# Recognition of a Bilophila ferredoxin-type protein by a nanobody

The target is a 4Fe-4S ferredoxin-type domain-containing protein from Bilophila: MEIKRVHIAYFSPTGTTKRTLRAVAEGFGCSELSETDWGDPKSRAAILKTGPDELVIAGMPVYYGRIPSLFHEGLPLRGEGTPFVPVAVYGNRHYDDAVLELKTLGEAAGCVTLGAAAFVAQHCLNPDMGRGRPDASDLAVMKRFGSALRAKADGLAGSMPPLSVPGAVPYKEYKPTPFAPELLDAETCIRCGLCARTCPVRIIDSETYAVTEPERCLFCFGCVRICPVAVRGPRPEVAPVFAAQMAGLAARCTERREPELFL

The starting nanobody, numbered sequentially along its chain, is: EVQLVESGGGLVQAGGSLRLSCAASGFTISSRYMGWYRQAPGKQRVVVASINSDDSTYYPDSVKGRFTISRDNAKNTVYLQMNSLKPEDTAVYYCAKIGIINFELQNHWGQGTQVTVSS

Structure prediction before any mutation:
């Protein structure tokens, strides 16, 4: 099977999913590469249209064992027999149903699954979990996975064989805890607007930087991580609940998890 | 107890260079937000460099291309390399740990180090 173009499409509020997909694409090795940032509402409003001589590598973080809720009803993708690679990036707890969920949505969009993977990165909510991930070993596996995808694609003579990935239907209940981060120190804020622009659901007011619709927050902490003066975080009244939950999570997730590849 | 101790300030001619150091104790700087701020006489304290948990950096336009923040995790020390210094860079420079510590926003500042750039 000849692949003439690679698309990497990602939701990556803290940047680690984007880095992961770029490393996988590097390993695959195609001169025609495009990127689509599904964190941007304008990109999600457009449909990525692809054919059978293209490859889509789709990457998402894992929130509460699922892909982000923005995509639960479908991907902004229309494949016509396009080879597809779902990639979940998670914070060293587990990816649960997220790989299966993303695979299923890609196939519903008209794609055929070539391979799949789960990779580890620093946890979006607890920076002590997965600290330093992706590391050099992770990046090497990402590149080798890309090369293995190329070898599989080049070796196919007919239809795509079925691929099984972990997960279960019905998917894990999506049950976020309400930690919508706020501006905590307006005097130190430099009013750069980065938090408002990075918010995938655009709920941060562009003049006050207050969260206007906290119920729509994805709890991705993109606005926390991008703040150049680090003045966004959980409100003081929820900080103890947040701290207890993060301590419990860390206590349950002490072992280093390794990439998992499905080919 | 969190402590931040700046050093490396001094008098330098315009066009010169200085390297500031910030020795941290009471916490580990690796993968944490750290910043350099400055306060010129009669002005507000403003950020001049920051380094985030993923080592991404931020610089305001007034210093971009001239200043570089870095960290040495083994020495638990943050640096500010300042090149092509101008008289308007004259200020007290502060190392800062700002952001979430034990899931609460906490601000910790060093004592400051004077940088004077002569014309």
């Amino acid at each position: 099977m000849e692949i003439k173009r690679v698309h990497i499409a990602y939701f990556s509020p803290t940047g680690t999913t984007k880095r992961t997909l770029r490393a996988v694409a590097e390993g695959f090795g195609c001169s025609e590469l495009s990127e689509t940032d599904w964190g941007d509402p304008k990109s999600r409003a457009a449909i990525l249209k692809t054919g059978p001589d293209e490859l889509v590598i789709a990457g998402m973080p894992v929130y509460y064992g699922r892909i982000p809720s923005l995509f639960h009803e479908g991907l902004p993708l229309r494949g016509e027999g396009t080879p597809f690679v779902p990639v979940a990036v998670y914070g060293n707890r587990h990816y649960d149903d997220a790989v299966l969920e993303l695979k299923t949505l890609g196939e519903a969009a008209g794609c055929v699954t070539l391979g799949a993977a789960a990779f580890v990165a620093q946890h979006c909510l607890n920076p002590d979990m997965g600290r330093g991930r992706p590391d050099a070993s992770d990046l090497a596996v990402m590149k080798r996975f890309g090369s293995a995808l190329r070898a599989k694609a080049d070796g196919l003579a007919g239809s795509m064989p079925p691929l099984s990935v972990p997960g279960a239907v019905p998917y894990k209940e999506y049950k976020p805890t309400p930690f919508a981060p706020e501006l905590l120190d307006a005097e130190t804020c430099i009013r750069c607007g980065l938090c408002a622009r990075t918010c995938p659901v655009r709920i941060i007011d562009s003049e006050t930087y207050a969260v206007t619709e906290p119920e729509r927050c994805l709890f991705c902490f993109g606005c926390v991580r991008i703040c150049p003066v680090a003045v966004r975080g959980p409100r003081p009244e929820v900080a103890p609940v947040f701290a207890a939950q993060m301590a419990g999570l860390a206590a349950r997730c002490t072992e280093r998890r390794e990439p998992e590849l499905f080919l | 107890e969190v402590q931040l101790v700046e050093s490396g300030g001094g008098l330098v001619q315009a066009g010169g260079s200085l390297r500031l150091s910030c020795a941290a104790s009471g916490f580990t700087i690796s993968s944490r937000y750290m910043g350099w701020y400055r306060q010129a006489p009669g002005k507000q304290r403003v950020v001049v460099a920051s380094i985030n948990s993923d080592d991404s950096t931020y610089y305001p336009d007034s210093v971009k291309g001239r200043f570089t923040i870095s960290r040495d995790n083994a020495k638990n020390t943050v640096y500010l390399q300042m090149n092509s210094l101008k008289p308007e860079d004259t200020a007290v420079y502060y190392c800062a740990k700002i952001g979430i510590i034990n899931f609460e926003l906490q601000n910790h500042w060093g004592q400051g180090t004077q940088v004077t750039v002569s014309s």

All structures and binding effects described here are predicted by computation, and none has been measured.

## The binder's loops against target Arg131 and Pro228

Round 1 combines S31E in CDR1 with I100N in CDR3, and the predicted effect is strongly negative. In the starting design, binder Ser31 rests against target Arg131, while binder Ile100 only grazes the target loop from Arg232 to Pro234. A glutamate might seem a natural partner for the arginine, but the variant has no dependable binding geometry in which to check that pairing. The starting design remains the template, the sequence on which the next replacements are made.

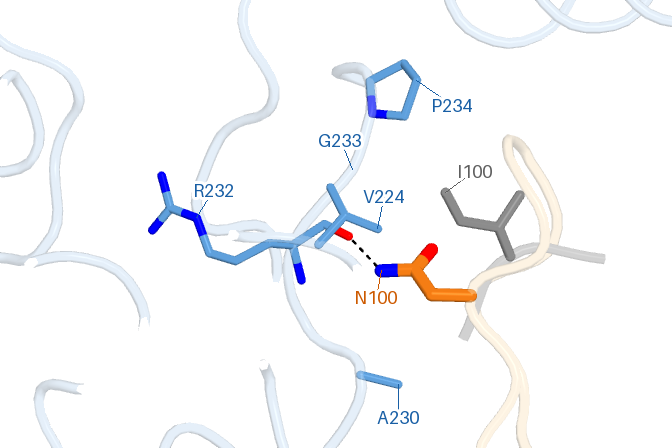
Replacement I100N near target Arg232, Gly233 and Pro234, with the old side chain in gray, the new one in orange and target residues in blue. These views use one predicted model apiece and draw its polar contacts as dashes; the text follows the consensus of the predictions, so the two can differ.

Round 2 makes Y33Q in CDR1 and N52F in CDR2, a pair expected to enhance affinity. Binder Tyr33 lies across target Pro228, Val229 and Ala230 and hydrogen-bonds to the Pro228 backbone. Gln33 gives up that packing but bonds to the backbone of both Cys227 and Pro228, a task suited to a flexible amide.

Binder position 52 makes the opposite exchange: Asn52 bonds to the backbone of target Arg225, whereas Phe52 lays its ring against Ile226, Cys227 and Pro228. Binder Arg32 also settles against target Arg131. The replacements may complement each other, though their separate shares are unknown. Both enter the template.

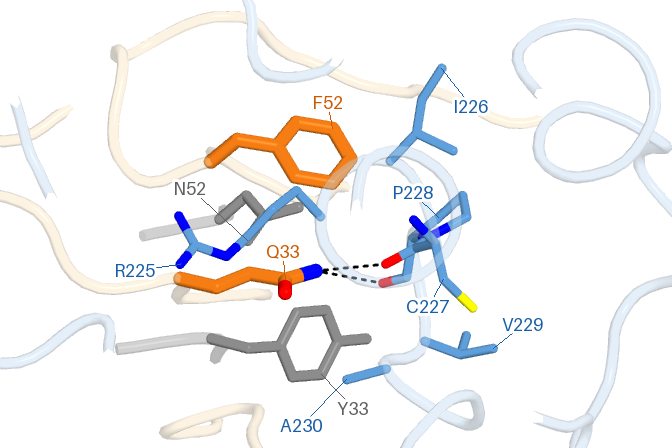
Y33Q and N52F along the target segment from Arg225 to Ala230.

Round 3 introduces S31Y, S50F and G99V, one in each CDR, and gives a large predicted loss. In the template, binder Ser31 makes a backbone hydrogen bond to target Arg131, and binder Gly99 just reaches target Ala230. Binder Ser50 fits against target Pro228 and bonds to its backbone. Phenylalanine has no hydroxyl and needs much more room, so it is a plausible cause, but the variant cannot be placed reliably on the target.

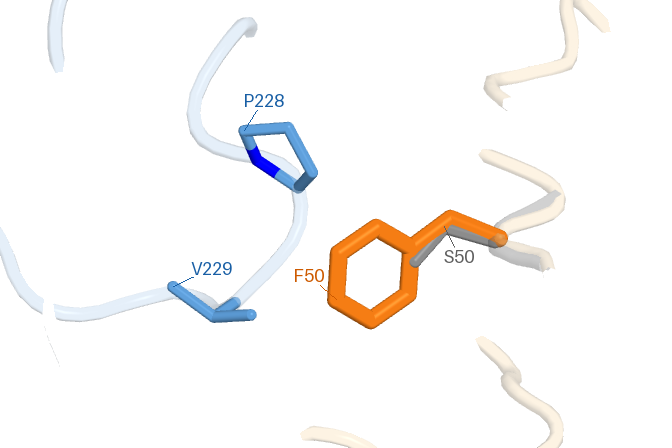
S50F beside target Pro228 and Val229, with the variant overlaid on the template's pose.

Round 4, with S50L and G99Y, is expected to yield a much weaker binder. Again no convincing complex emerges. Leucine cannot supply a side-chain hydrogen bond to target Pro228, and tyrosine puts a large ring where glycine skims target Ala230. Because this round and the preceding one enlarge both binder positions together, crowding at either could be responsible.

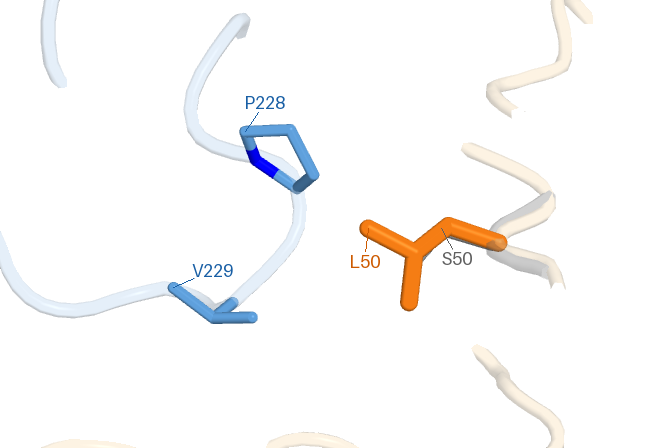
S50L superimposed on the template's pose, next to target Pro228 and Val229.

In round 5, R32D, F52W and S53D are together computed to be highly unfavorable. Binder Arg32 in CDR1 forms a salt bridge with target Asp128, despite lying near the like charge of target Arg131. Aspartate would put a negative charge opposite Asp128, a likely liability. Tryptophan also enlarges the ring beside target Ile226, and another acid replaces binder Ser53 at the fringe of target Gln122. The new contacts are too uncertain to separate these effects.

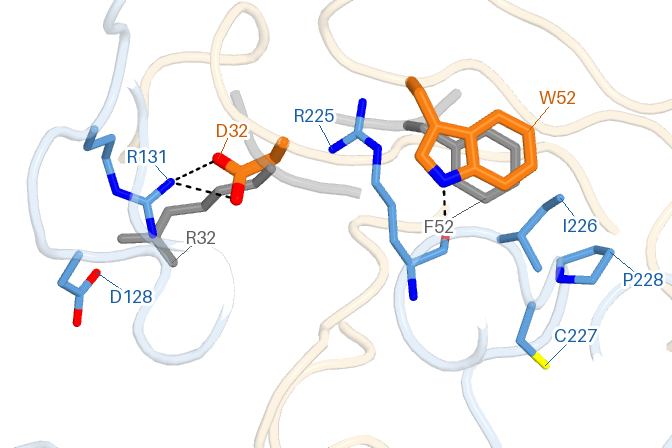
F52W and R32D with target Asp128, Arg131 and Arg225 through Pro228.

Round 6 pairs S50D with F52R and is expected to reduce affinity sharply. The binder's serine and phenylalanine both touch target Pro228 in the template, and both become charged. Aspartate is costly to bury and normally cannot donate a hydrogen bond, which may make it a poor substitute for Ser50. With no trustworthy model of the complex, the arginine cannot be judged separately.

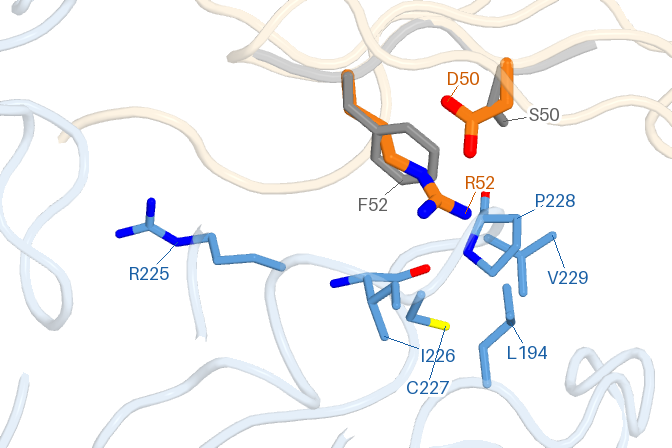
F52R and S50D near target Ile226 and Pro228, with the variant laid over the template's pose.

Round 7 brings S30A, R32W and I98V, for another large predicted loss. Binder Ser30 has only a glancing contact with target Arg131, while binder Ile98 in CDR3 leans on target Ala230. Valine shortens that side chain, and tryptophan cannot preserve the salt bridge to target Asp128. The variant's position is unresolved, but the result agrees with round 5 in suggesting that binder Arg32 matters.

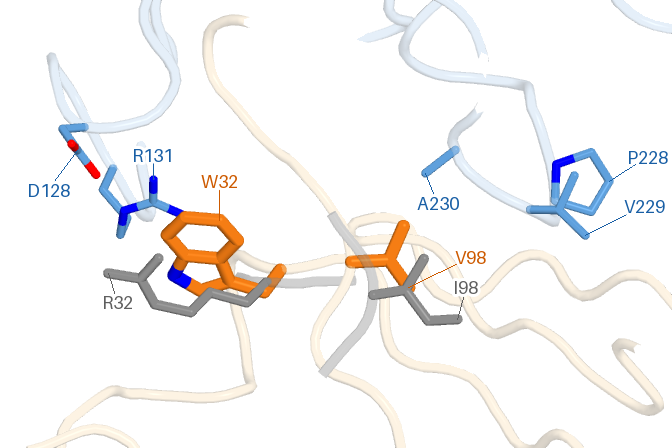
R32W and I98V with target Asp128, Arg131 and Ala230.

For S31M and G99K in round 8, the predicted effect is strongly negative. Long side chains replace small binder residues beside target Arg131 and Ala230, respectively, and no credible bound arrangement results. Valine, tyrosine and lysine at binder position 99 have now all accompanied large losses. Glycine may provide clearance or a backbone shape that CDR3 needs, although none of these variants changes it alone.

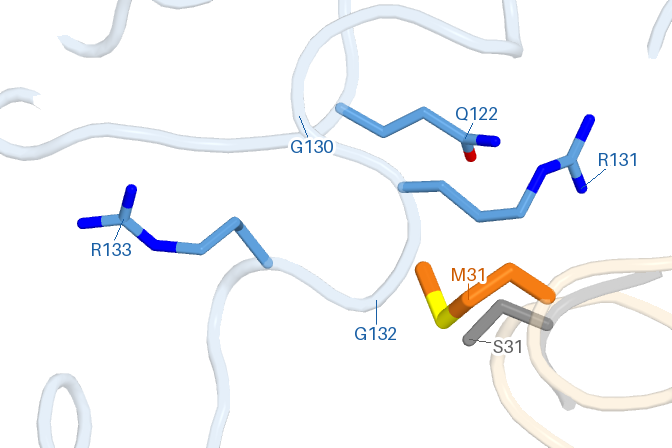
S31M near target Gln122, Arg131 and Gly132, overlaid on the template's pose.

Round 9 combines Q33M, I100L and F103G, and the variant is expected to be a far weaker binder. Methionine resembles glutamine in length but lacks the amide that bonds to target Cys227 and Pro228. Glycine removes the CDR3 ring that covers target Phe242, Ala243 and Met246, while binder Ile100 has no persistent contact to lose. Either the missing amide or the missing ring could matter, and the poorly defined complex does not distinguish them.

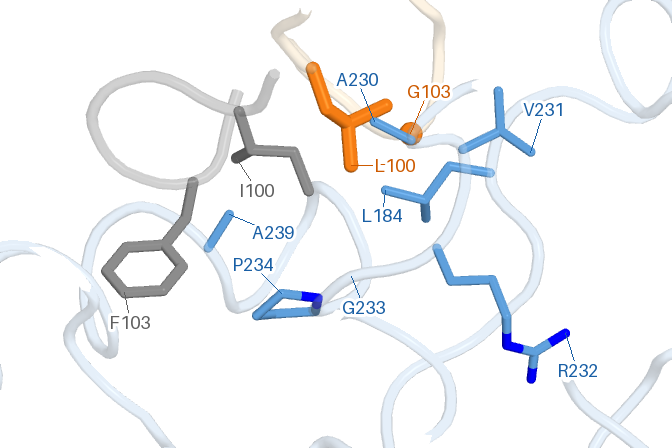
I100L and F103G placed on the template's pose, with target Gly233, Pro234 and Ala239.

## Binder position 52 and the helix end at target Ile226

Round 10 makes S31T, F52Y and I98L, and the predicted effect is essentially neutral. Binder Thr31 keeps the backbone hydrogen bond to target Arg131 and adds contact with Gly132. Binder Tyr52 still lies against target Ile226 and Pro228, trading contact with Cys227 for a bond to the Ile226 backbone. Binder Leu98 meets target Ala230 more loosely than isoleucine does. Small gains and losses may cancel, and the template is unchanged.

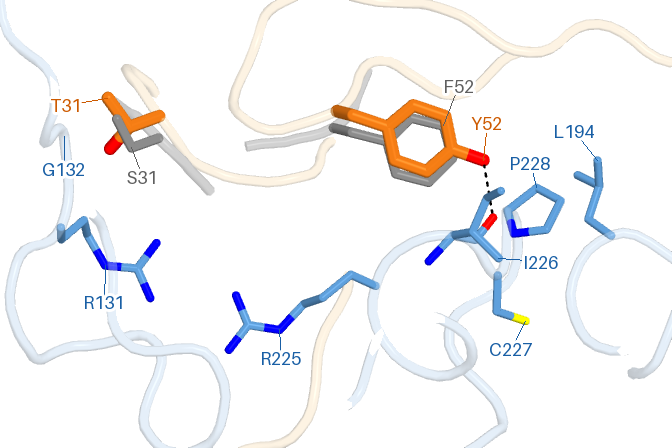
F52Y and S31T with target Arg131, Gly132, Ile226 and Pro228.

Round 11 joins I29F to F52R and is computed to be very unfavorable. Binder Ile29 in CDR1 makes no lasting contact with the target, so any harm from phenylalanine might arise through the shape of the binder's own loop. Arginine replaces the ring that lies on target Ile226 through Pro228. The variant finds no well-supported pose, and contacts do not identify the cause.

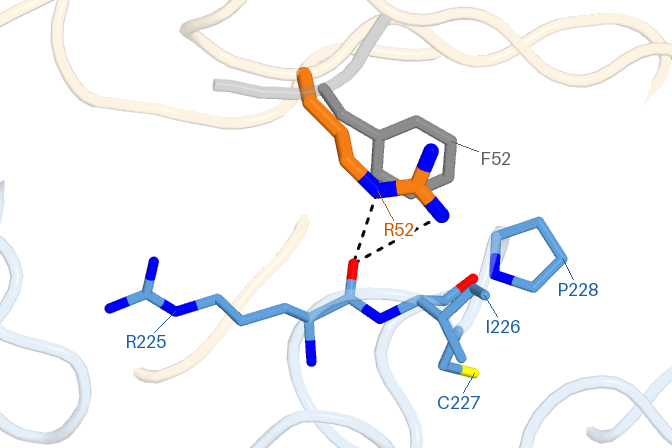
F52R beside target Arg225, Ile226, Cys227 and Pro228.

Round 12 joins F52R to I100L and gives a large predicted gain. Binder Arg52 gives up the ring's contacts with target Cys227 and Pro228, but stays against Ile226 and hydrogen-bonds to its backbone. Arginine suits such a helix end, offering a hydrocarbon stem for packing and donors for an exposed carbonyl. Binder Leu100 now rests on target Gly233. Elsewhere, binder Phe103 gains contact with target Phe221, and binder Arg32 loses its packing against target Arg131.

Both replacements enter the template. Each has appeared in a strongly unfavorable combination, which suggests that those losses depend on the accompanying replacements. Neither can take sole credit for this gain.

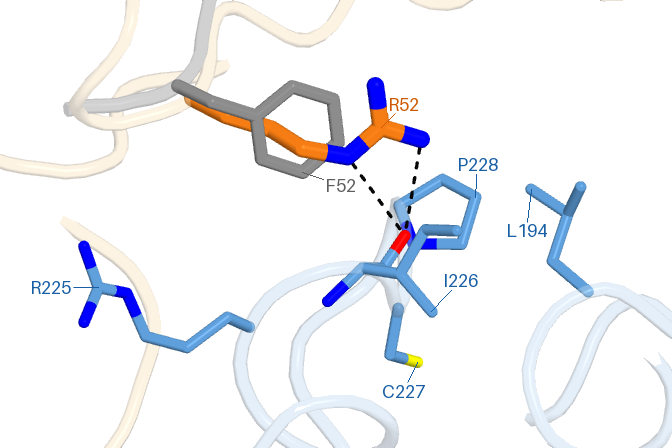
F52R with target Leu194 and Arg225 through Pro228.

Round 13 applies S31E and the reversal R52F, which together are expected to reduce affinity. Binder Phe52 recovers its packing on target Cys227 and Pro228 but forfeits the hydrogen bond to Ile226. Binder Ser31, which in this template only brushes target Gln122, becomes a glutamate that touches target Arg131 without forming a salt bridge. Meanwhile, the bridge between binder Arg32 and target Asp128 disappears. The new acid may disturb its neighbor, and either lost polar contact could contribute to the result.

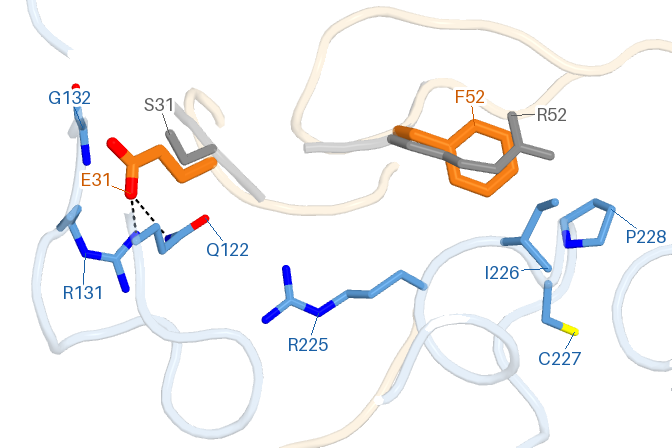
R52F and S31E with target Gln122, Arg131 and Ile226 through Pro228.

## The target's Pro228 loop and its flanks

Round 14 introduces Q33W, Y58V and L105Y, with a strongly negative predicted effect. In the template, binder Tyr58 in CDR2 covers target Ile190 and Pro228, and binder Leu105 in CDR3 nestles against target Leu184 and Val231. Valine shrinks the first side chain and tyrosine enlarges the second, while tryptophan removes the backbone-binding amide of binder Gln33. Any of these could spoil the fit, and the variant's own contacts cannot be established.

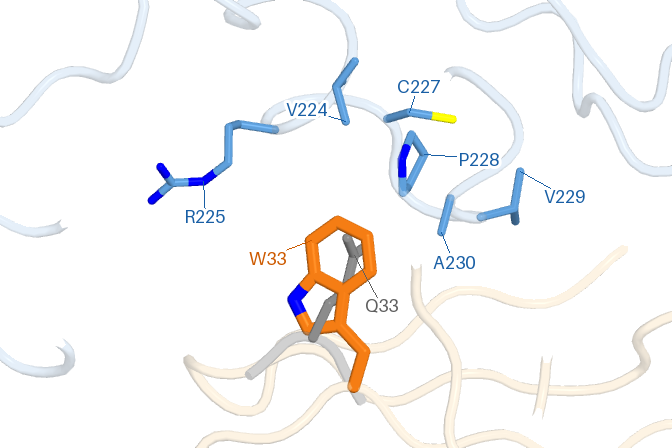
Q33W beside target Cys227, Pro228, Val229 and Ala230.

With Q33R, S50G and R52K, round 15 is expected to produce a much weaker binder. All three original binder residues hydrogen-bond to the target backbone between Ile226 and Pro228. Arginine is longer than glutamine, glycine lacks serine's hydroxyl, and lysine keeps arginine's charge without its flat array of donors. No reliable complex is predicted, perhaps because these bonds require precise geometry.

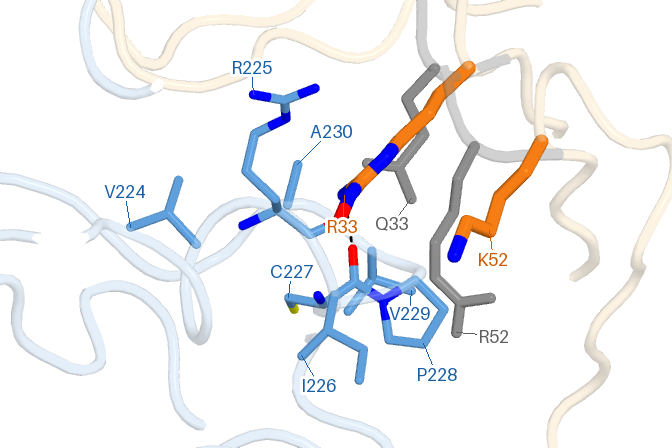
Q33R and R52K near target Ile226, Cys227 and Pro228.

Round 16 makes S53N and L105A, and the predicted loss is large. Binder Ser53 lies just within reach of target Gln122 and Arg225, where asparagine would need more space. Alanine removes most of the side chain that meets target Leu184 and Val231. Lost hydrophobic packing is a reasonable explanation, consistent with round 14, but the binding mode is uncertain and the asparagine may share responsibility.

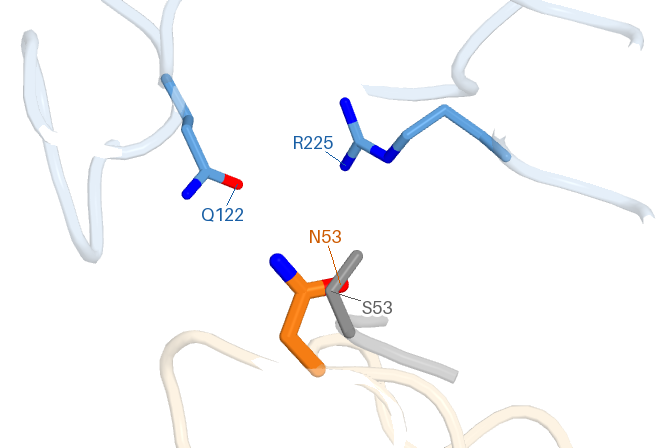
S53N near target Gln122 and Arg225, superimposed on the template's pose.

## CDR3 and the helix at target Ala239

Round 17 combines I101E, F103G and E104Y in CDR3 and is computed to be favorable. Binder Phe103 contacts a broad nonpolar surface that includes target Phe221, Pro234, Phe242 and Met246, and Gly103 only skims part of it. However, binder Tyr104 lies against target Ala239 and Pro240, which glutamate hardly reaches, and binder Leu100 gains contact with target Pro234. Binder position 101 has no consistent partner before or after.

A ring suits alanine and proline better than a carboxylate does, and glycine may let the loop settle differently. Still, the contacts do not fully explain why losing so much packing is tolerated. All three replacements are carried forward.

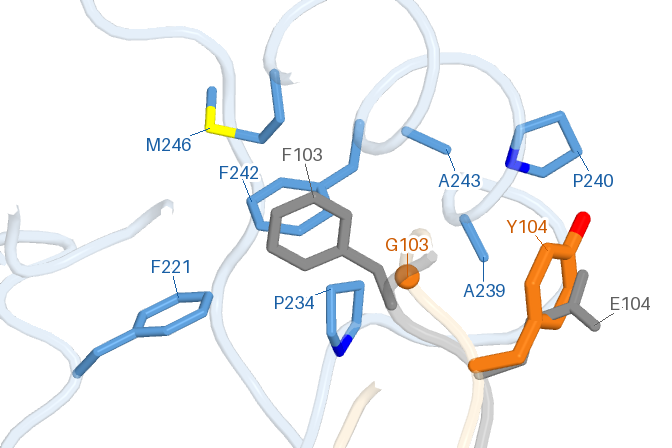
F103G and E104Y with target Pro234, Ala239, Pro240, Phe242 and Ala243.

## The interface as a whole

The best design overall carries Y33Q, N52R, I100L, I101E, F103G and E104Y. Its interface is modelled with confidence, and it is expected to be a far stronger binder than the starting nanobody.

Its sequence is: EVQLVESGGGLVQAGGSLRLSCAASGFTISSRQMGWYRQAPGKQRVVVASIRSDDSTYYPDSVKGRFTISRDNAKNTVYLQMNSLKPEDTAVYYCAKIGLENGYLQNHWGQGTQVTVSS

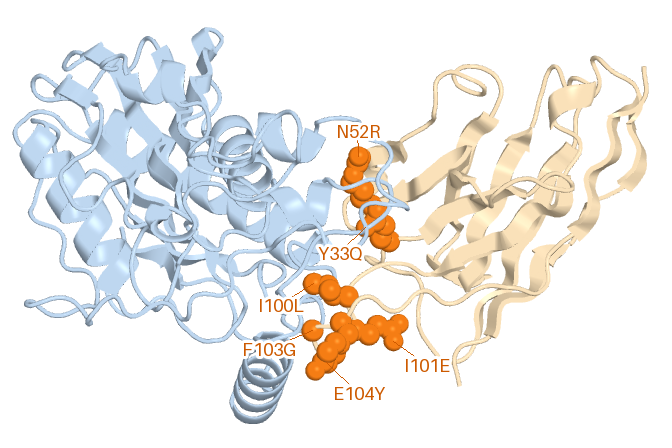
The whole final complex, with the target in pale blue, the binder in pale orange and side chains that differ from the start as orange spheres.

The predictions favor a binder that offers hydrogen bonds to the target backbone from Ile226 to Pro228, using an amide at position 33, a small hydroxyl at 50 and arginine at 52. They also favor keeping binder Arg32 opposite target Asp128. Nonpolar packing surrounds these polar contacts: binder Tyr58 meets target Ile190 and Pro228, binder Val47 and Ile98 meet target Val229, and binder Leu105 meets target Leu184 and Val231. Binder Leu100 covers target Phe221, Gly233 and Pro234, and an aromatic ring in CDR3 faces the nearby target helix, with Tyr104 beside Gly103 in the preferred combination.

The predictions disfavor combinations that put bulk or charge at binder position 50, enlarge Gly99, place glutamate at 31, or replace Arg32, Gln33 or Leu105. These cautions are inferred from replacements made together, and as binder Arg52 shows, the same side chain can fare very differently in different company.